# Mutating a minibinder against a four-helix bundle protein

The target was a four-helix bundle protein from Bacillales.

Target sequence: MKEFQVRDFRKLLVYQKAMEWYGEISDIVKKLPWEEKDGIGKQIRRSSSSVSANLAEGNGQYYKQKDISFINNALGSAAETQMWLDALLQGGYIDQATHANLDEKAIEIRKMLVAMMKKIKNEIEEKKNIA

Starting binder sequence: MSEARRRLSRRLVERMLEYAFFDALGAGISADDPDGAIAFARRKAERLQRWLARQTGRRPAPLPFDWIRELLERIAREVYG

Predicted starting complex, target first:
């Protein structure tokens, strides 16, 4: 029965990419000097994990409008993480190759989030036109 | 001695403003007030710059209004259409 299908956010490609990205960032934080682990390291670990957390919570929402809100929060967390990556690069804690790899993954994740948001907005608008 | 310490990079500050803009929208500030969203993002970016400048030993970068407006208008078009 198609109406009884359980949504599993773990099957979302963007969620899988966000979790992999978080794992790479977590590994970098473990290698930071002590003084940076409690500063920028704490911030980037929190912001990077929030991307996947918002996807999980938004995917479970009954109302599509709340899905958009959680996707917007995920976009903010991804941008915040890019800010912390730039700070780590500028501080000399990661090299250019590491920064480029993680930043490119953030851009890919953000593009997927924008596409999801636009799809949901189109679905909402289509329902208004049918009423 | 005025330029002995390097500023926070433009790229970093752009990410900071992007983050601050999405944060304003999540708080509901910008839905009908784009100038309010710009002001919110600028204030948040100023606070973050002060904190990060102290953490890194660098100086805050300038936040010209026209640059912020242009950046945030671009982000809004790309994300929200």
């Amino acid at each position: 029965m198609k109406e009884f299908q359980v949504r599993d956010f773990r099957k979302l490609l963007v969620y899988q990419k966000a979790m992999e990205w978080y794992g790479e960032i977590s590994d970098i934080v473990k290698k930071l000097p002590w003084e940076e682990k409690d500063g920028i390291g704490k911030q980037i670990r929190r912001s990077s994990s929030s991307v996947s957390a918002n996807l999980a919570e938004g995917n479970g929402q009954y109302y599509k409008q709340k899905d958009i809100s959680f996707i917007n929060n995920a976009l903010g967390s991804a941008a915040e993480t890019q800010m912390w990556l730039d700070a780590l690069l500028q501080g000399g804690y990661i090299d250019q190759a590491t920064h480029a790899n993680l930043d490119e993954k953030a851009i890919e994740i953000r593009k997927m989030l924008v596409a999801m948001m636009k799809k949901i907005k189109n679905e909402i608008e289509e329902k208004k036109n049918i009423a | 001695m005025s330029e002995a310490r390097r500023r926070l990079s433009r790229r970093l500050v752009e990410r900071m403003l992007e983050y601050a803009f999405f944060d304003a929208l999540g708080a509901g500030i910008s839905a009908d007030d784009p100038d309010g969203a710009i002001a919110f993002a600028r204030r948040k970016a100023e606070r973050l710059q002060r904190w990060l400048a102290r953490q890194t030993g660098r100086r805050p970068a300038p936040l010209p209004f026209d640059w912020i407006r242009e950046l945030l208008e671009r982000i809004a078009r790309e994300v929200y259409g």

All structures and mutation effects described here were computed, and none was measured in an experiment.

## The target's central helix and its flanks

The first variant, Y19→M in helix 1 of the binder, weakened the modelled interaction. The tyrosine had rested against target residues A79 and E80. Methionine kept both contacts and also reached the target's M83, while binder L52 lost touch with target W84. A flexible chain was probably a poor substitute for a broad, rigid ring on this surface. The starting sequence remained the working design.

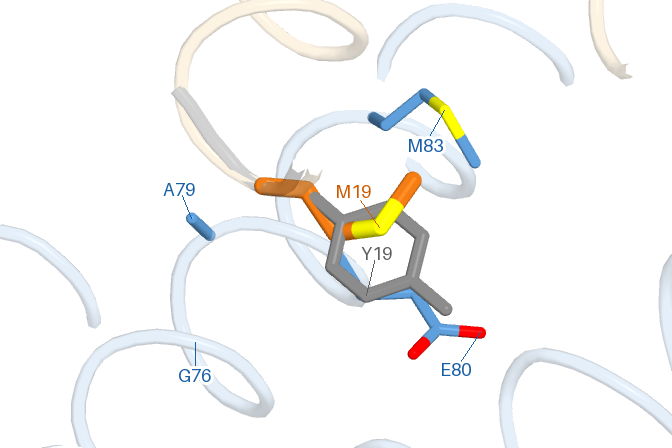
Y19→M is shown with the old side chain in gray, the new one in orange, and target residues G76, A79, E80 and M83 in blue. Each close-up shows one of several predicted models, with close polar atoms joined by dashes; some don't hold up in repeat predictions, and the text doesn't count them.

E78→D, in binder helix 3, left the predicted interaction about as strong as before. E78 had formed a backbone hydrogen bond to target K118, whereas the shorter aspartate only grazed K118 and V114. That bond apparently contributed little. The mutation was not kept.

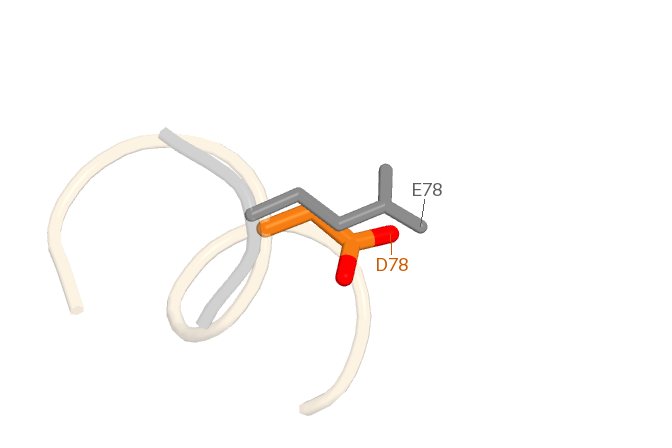
E78→D is shown with no target residue near enough to be drawn.

With W51→S in binder helix 2, the modelled interaction became weaker. Tryptophan had lain against the target's W84, and serine found no lasting contact. A small polar side chain cannot cover an aromatic neighbor as an indole ring can, which likely explained the loss. W51 stayed.

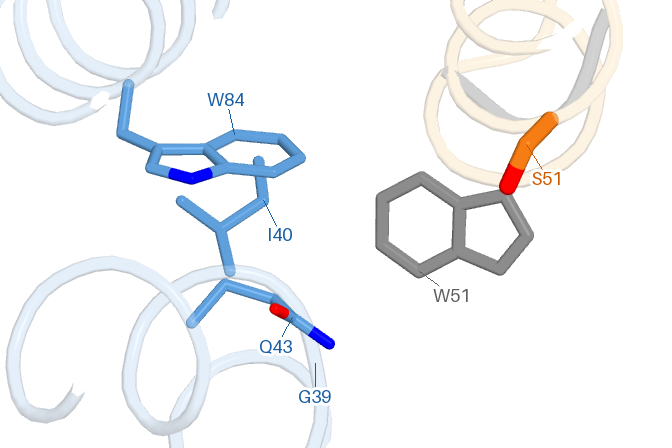
W51→S is shown beside target residues G39, I40, Q43 and W84.

One turn along the same helix, Q55→R strengthened the predicted interaction. Glutamine had brushed target E36, and arginine made similarly faint contact with E35 and G39. A positive charge might suit the acidic pair E35 and E36, but such light contacts did not establish a cause. This variant became the working design.

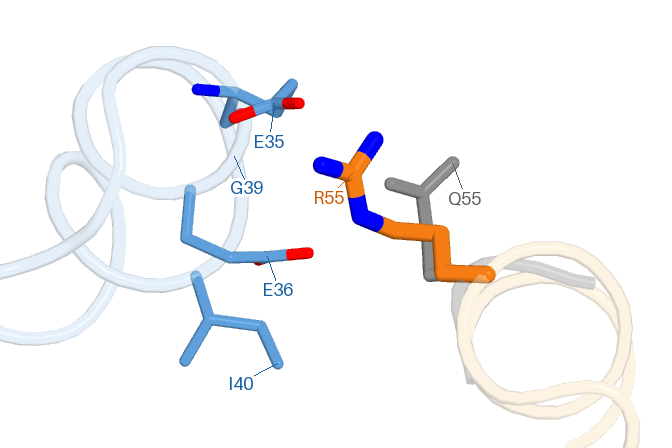
Q55→R is shown with target residues E35, E36, G39 and I40.

## The middle of binder helix 1

M16→F made the modelled interaction far weaker. The binder's methionine had nestled against target M83, and with phenylalanine the binder could not be placed reliably, so there were no new contacts to inspect. Methionine can bend to fit around a neighbor, and a rigid ring may have suited this space less well. The mutation was discarded.

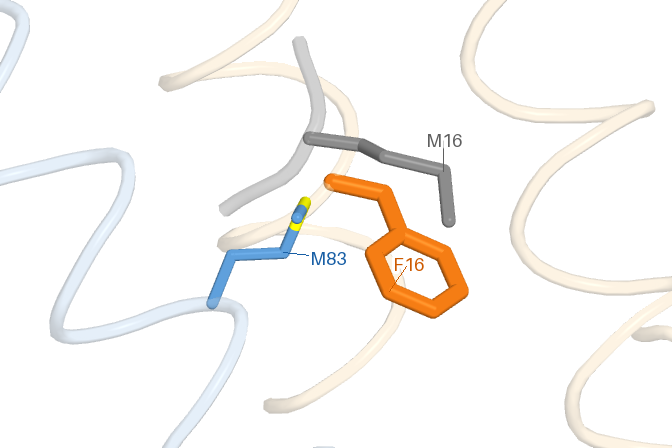
M16→F is shown next to target residue M83.

The predicted interaction also weakened sharply with Y19→N. In the working design, the tyrosine covered target A79, E80 and M83, but the asparagine variant yielded no trustworthy arrangement of the complex. Together with the milder loss from methionine, this suggested that position 19 needed a large surface for packing, which methionine supplied in part and a short amide hardly at all. Y19 was retained.

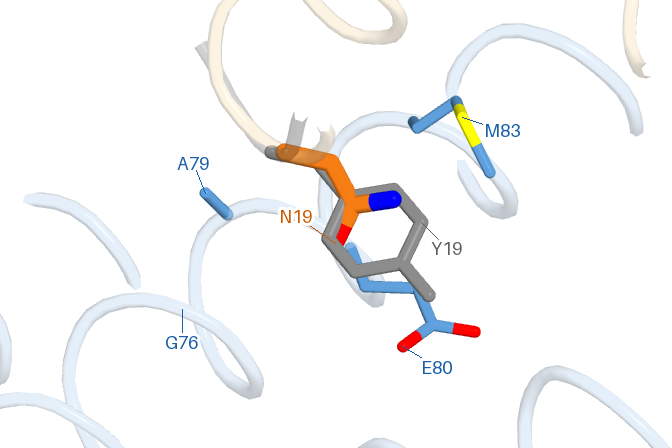
Y19→N is shown with target residues G76, A79, E80 and M83.

## The binder's body and the interface rim

F65→L, in binder helix 3, gave a stronger modelled interaction. Neither phenylalanine nor leucine touched the target consistently, so the contacts did not explain the gain. A smaller hydrophobic side chain might have changed how the binder's own helices settled together, though this was conjecture. L65 joined R55 in the working design.

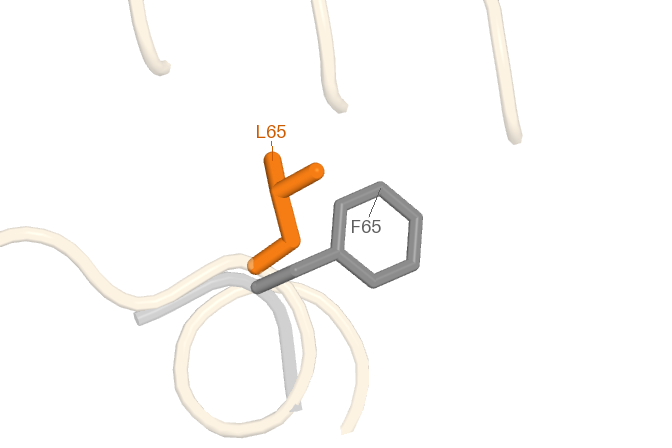
F65→L is shown with no target residue within drawing distance.

G26→Q, in binder helix 1, made no appreciable difference to the predicted interaction. Glycine had scarcely reached target N73, and glutamine settled against it. An added contact need not help, since bringing flexible polar groups together costs them motion and bound water. The working design kept G26.

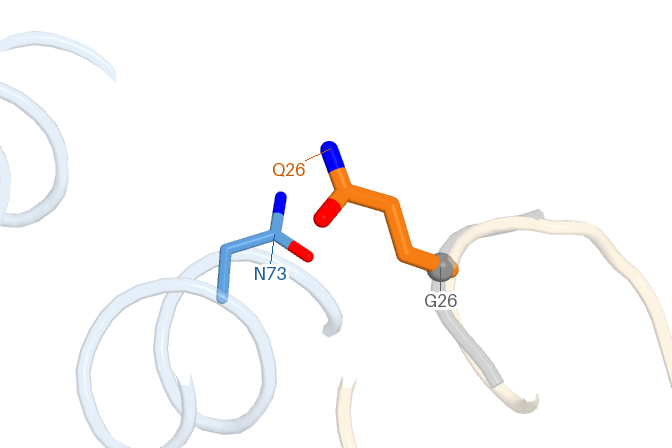
G26→Q is shown beside target residue N73.

## The acidic patch and the shallow surface facing helix 1

Reversing a binder charge with R11→E weakened the modelled interaction greatly. Arginine had lain along target D86 and formed salt bridges with both D86 and D103. Glutamate lost these bridges and only skimmed D86, and the backbone hydrogen bond from binder R7 to target Q90 also disappeared. Binder R15 gained a salt bridge to D86, but this did not make up the difference. Replacing attraction with repulsion at an acidic patch was the likely cause, and R11 stayed.

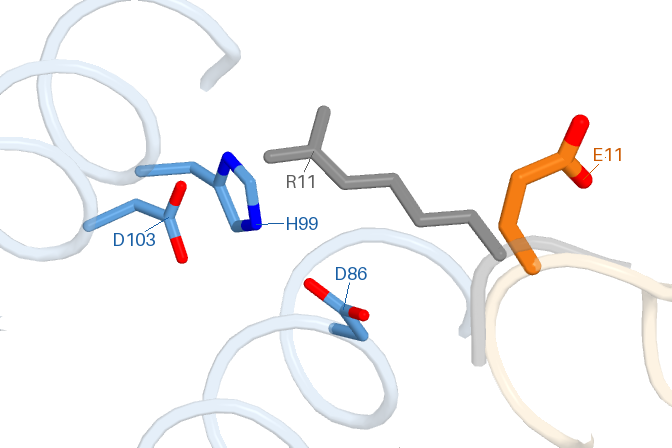
R11→E is shown with target residues D86, H99 and D103.

Farther along helix 1, F22→L produced a weaker predicted interaction. Phenylalanine had spanned target L75, G76 and A79, while leucine reached only L75. Glycine and alanine leave a shallow spot on a helix, which a flat ring probably covered better than a branched chain. Binder R15 and Y19 gained polar contacts, but R7, V79 and Y80 each lost an interaction, so the effect may not have been purely local. The variant was dropped.

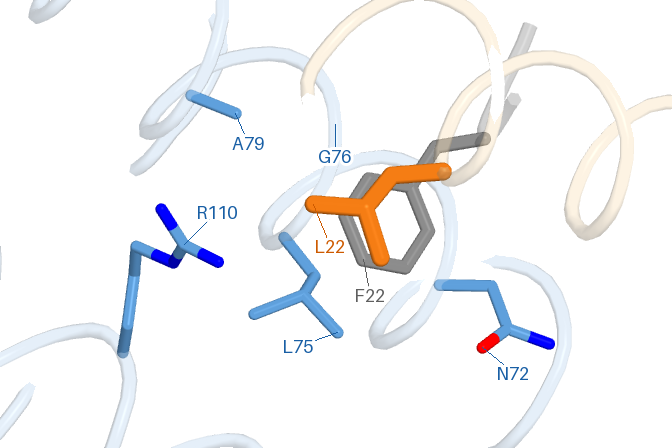
F22→L is shown with target residues N72, L75, G76, A79 and R110.

At the same position, F22→K left the modelled interaction much weaker and was also rejected. No dependable binding geometry emerged. Lysine removed the ring that had covered target L75, G76 and A79, and it brought a positive charge to a nonpolar surface near target R110. Both changes could explain why it fared worse than leucine, which was at least hydrophobic.

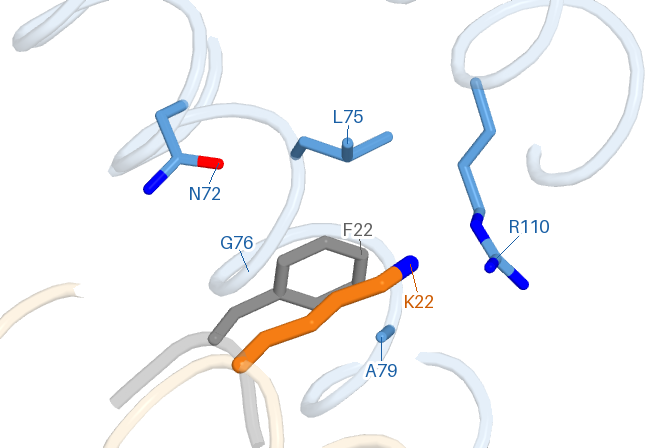
F22→K is shown near target residues N72, L75, G76, A79 and R110.

## The edges near target E35 and N72

The reversion R55→Q left the predicted interaction essentially unchanged. In the working design, arginine was now hydrogen-bonded to the backbone of target E35, whereas glutamine made only glancing contact with E36, G39 and I40. The earlier benefit of arginine therefore did not show up again with L65 present. It may have depended on the rest of the sequence or been less secure than it first appeared. With no gain from reverting, R55 remained.

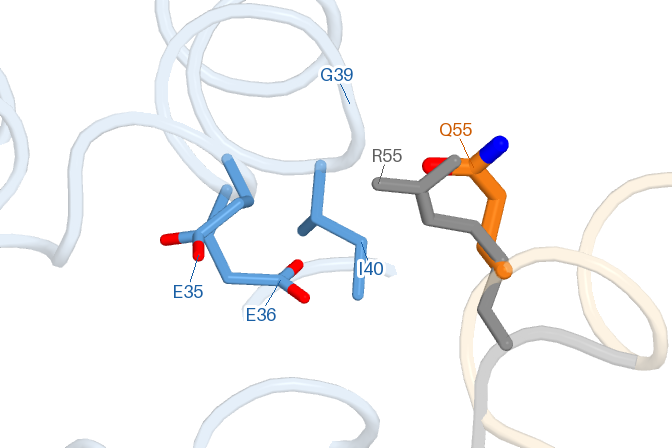
R55→Q is shown with target residues E35, E36, G39 and I40.

The modelled interaction grew stronger with L25→V in binder helix 1. Leucine had made no persistent target contact, and valine just brushed N72. Meanwhile, binder Y19 gained contact with target G76 and lost it with M83, and binder L52 parted from target A87. The smaller side chain may have let helix 1 sit a little differently, since its own contact seemed too light to account for the gain. V25 was carried forward with R55 and L65.

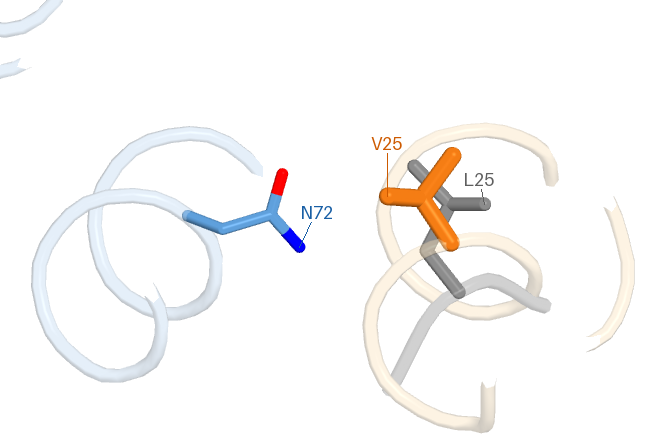
L25→V is shown next to target residue N72.

## The hydrophobic patch around target M83

L12→R, in binder helix 1, weakened the predicted interaction severely. Leucine had fitted against target M83, D86 and A87. Arginine lay against D86 and Q90, giving up both nonpolar partners, and binder R7 and S9 lost their backbone hydrogen bonds to Q90. Although arginine suited neighboring position 11, position 12 appeared to need a compact hydrophobic group, even with an acidic target residue close by. L12 was kept.

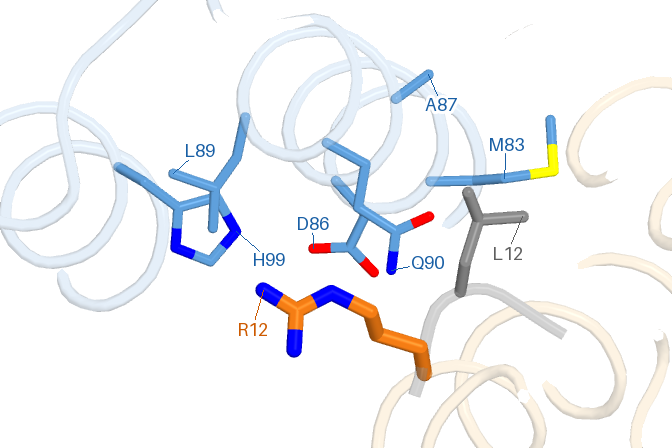
L12→R is shown among target residues M83, D86, A87, L89, Q90 and H99.

M16→F was then tried with V25 and L65 present, and the modelled interaction was again far weaker. This time the complex could be inspected, and phenylalanine touched target M83 just as methionine had. Around it, binder R15, Y19 and L52 gained contacts, while L52 lost its hold on target W84. The contacts did not clearly explain so large a loss, but the same result in two backgrounds suggested that the ring fitted poorly. M16 stayed.

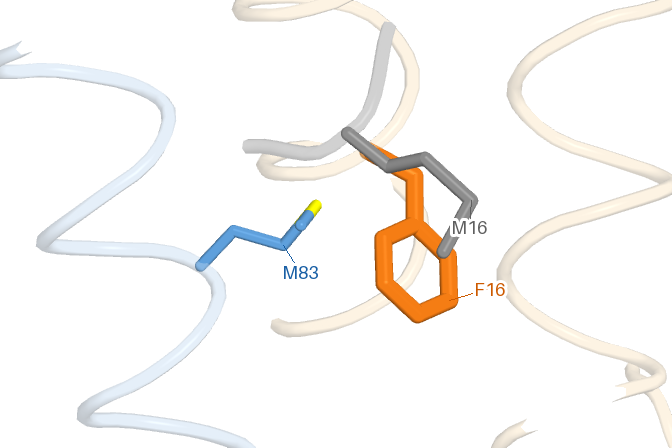
M16→F is shown beside target residue M83.

## The binder's C-terminal contacts

Y80→S, in binder helix 3, had little effect on the predicted interaction. Tyrosine had hydrogen-bonded to target N72 and leaned against N72 and M117, whereas serine only grazed K118. Binder V25 made firmer contact with N72, while F22 lost target A79 and V79 lost target V114. Either the tyrosine's contacts mattered little or V25 partly compensated for them. The mutation was not adopted.

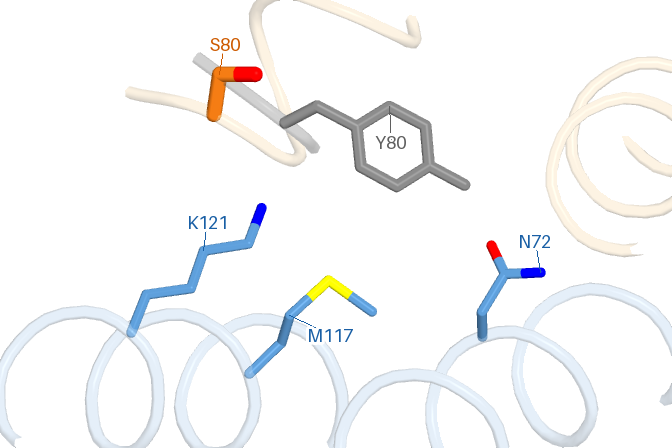
Y80→S is shown with target residues N72, M117 and K121.

## The whole interface

The best design carried L25→V/Q55→R/F65→L. Its modelled interaction was far stronger than that of the starting binder, and its interface was predicted with confidence.

Final binder sequence: MSEARRRLSRRLVERMLEYAFFDAVGAGISADDPDGAIAFARRKAERLQRWLARRTGRRPAPLPLDWIRELLERIAREVYG

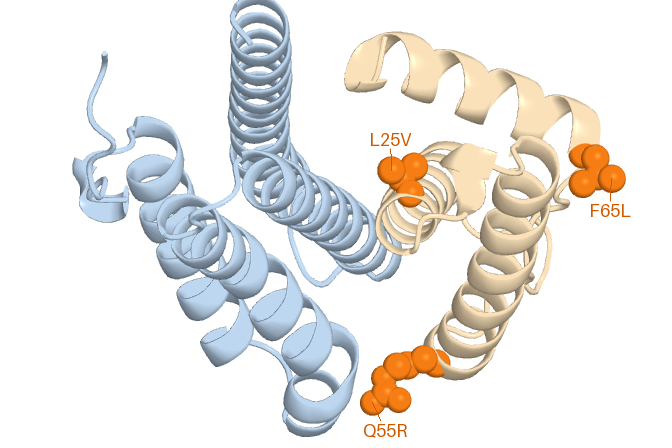
The whole final complex is shown with the target in pale blue, the binder in pale orange, and the side chains changed by L25→V/Q55→R/F65→L as orange spheres.

The predictions favored a binder whose helix 1 covered the target's surface from L75 to A87 with well-fitted, largely nonpolar side chains. That meant leucine at position 12 against target M83 and A87, flexible methionine at 16 against M83, and aromatic rings at 19 and 22 over the small residues G76 and A79. They also favored a positive side chain at 11 for target D86 and D103, and a large aromatic at 51 for target W84. Binder R15, E18 and L52 and the loop residues contacting target Q90 added to the interface, but were not tested by mutation.

The predicted gains came from outside this core. Smaller hydrophobic residues were favored at binder positions 25 and 65, probably for indirect reasons. Arginine at 55 formed a salt bridge with target E36 in the final model, though its neutral reversion left its value uncertain. Positions 26, 78 and 80 tolerated the mutations tried without benefiting from them. In the binder's core contacts, the predictions argued against a negative charge at 11, a positive charge at 12 or 22, phenylalanine at 16, and removal of the rings at 19, 22 and 51.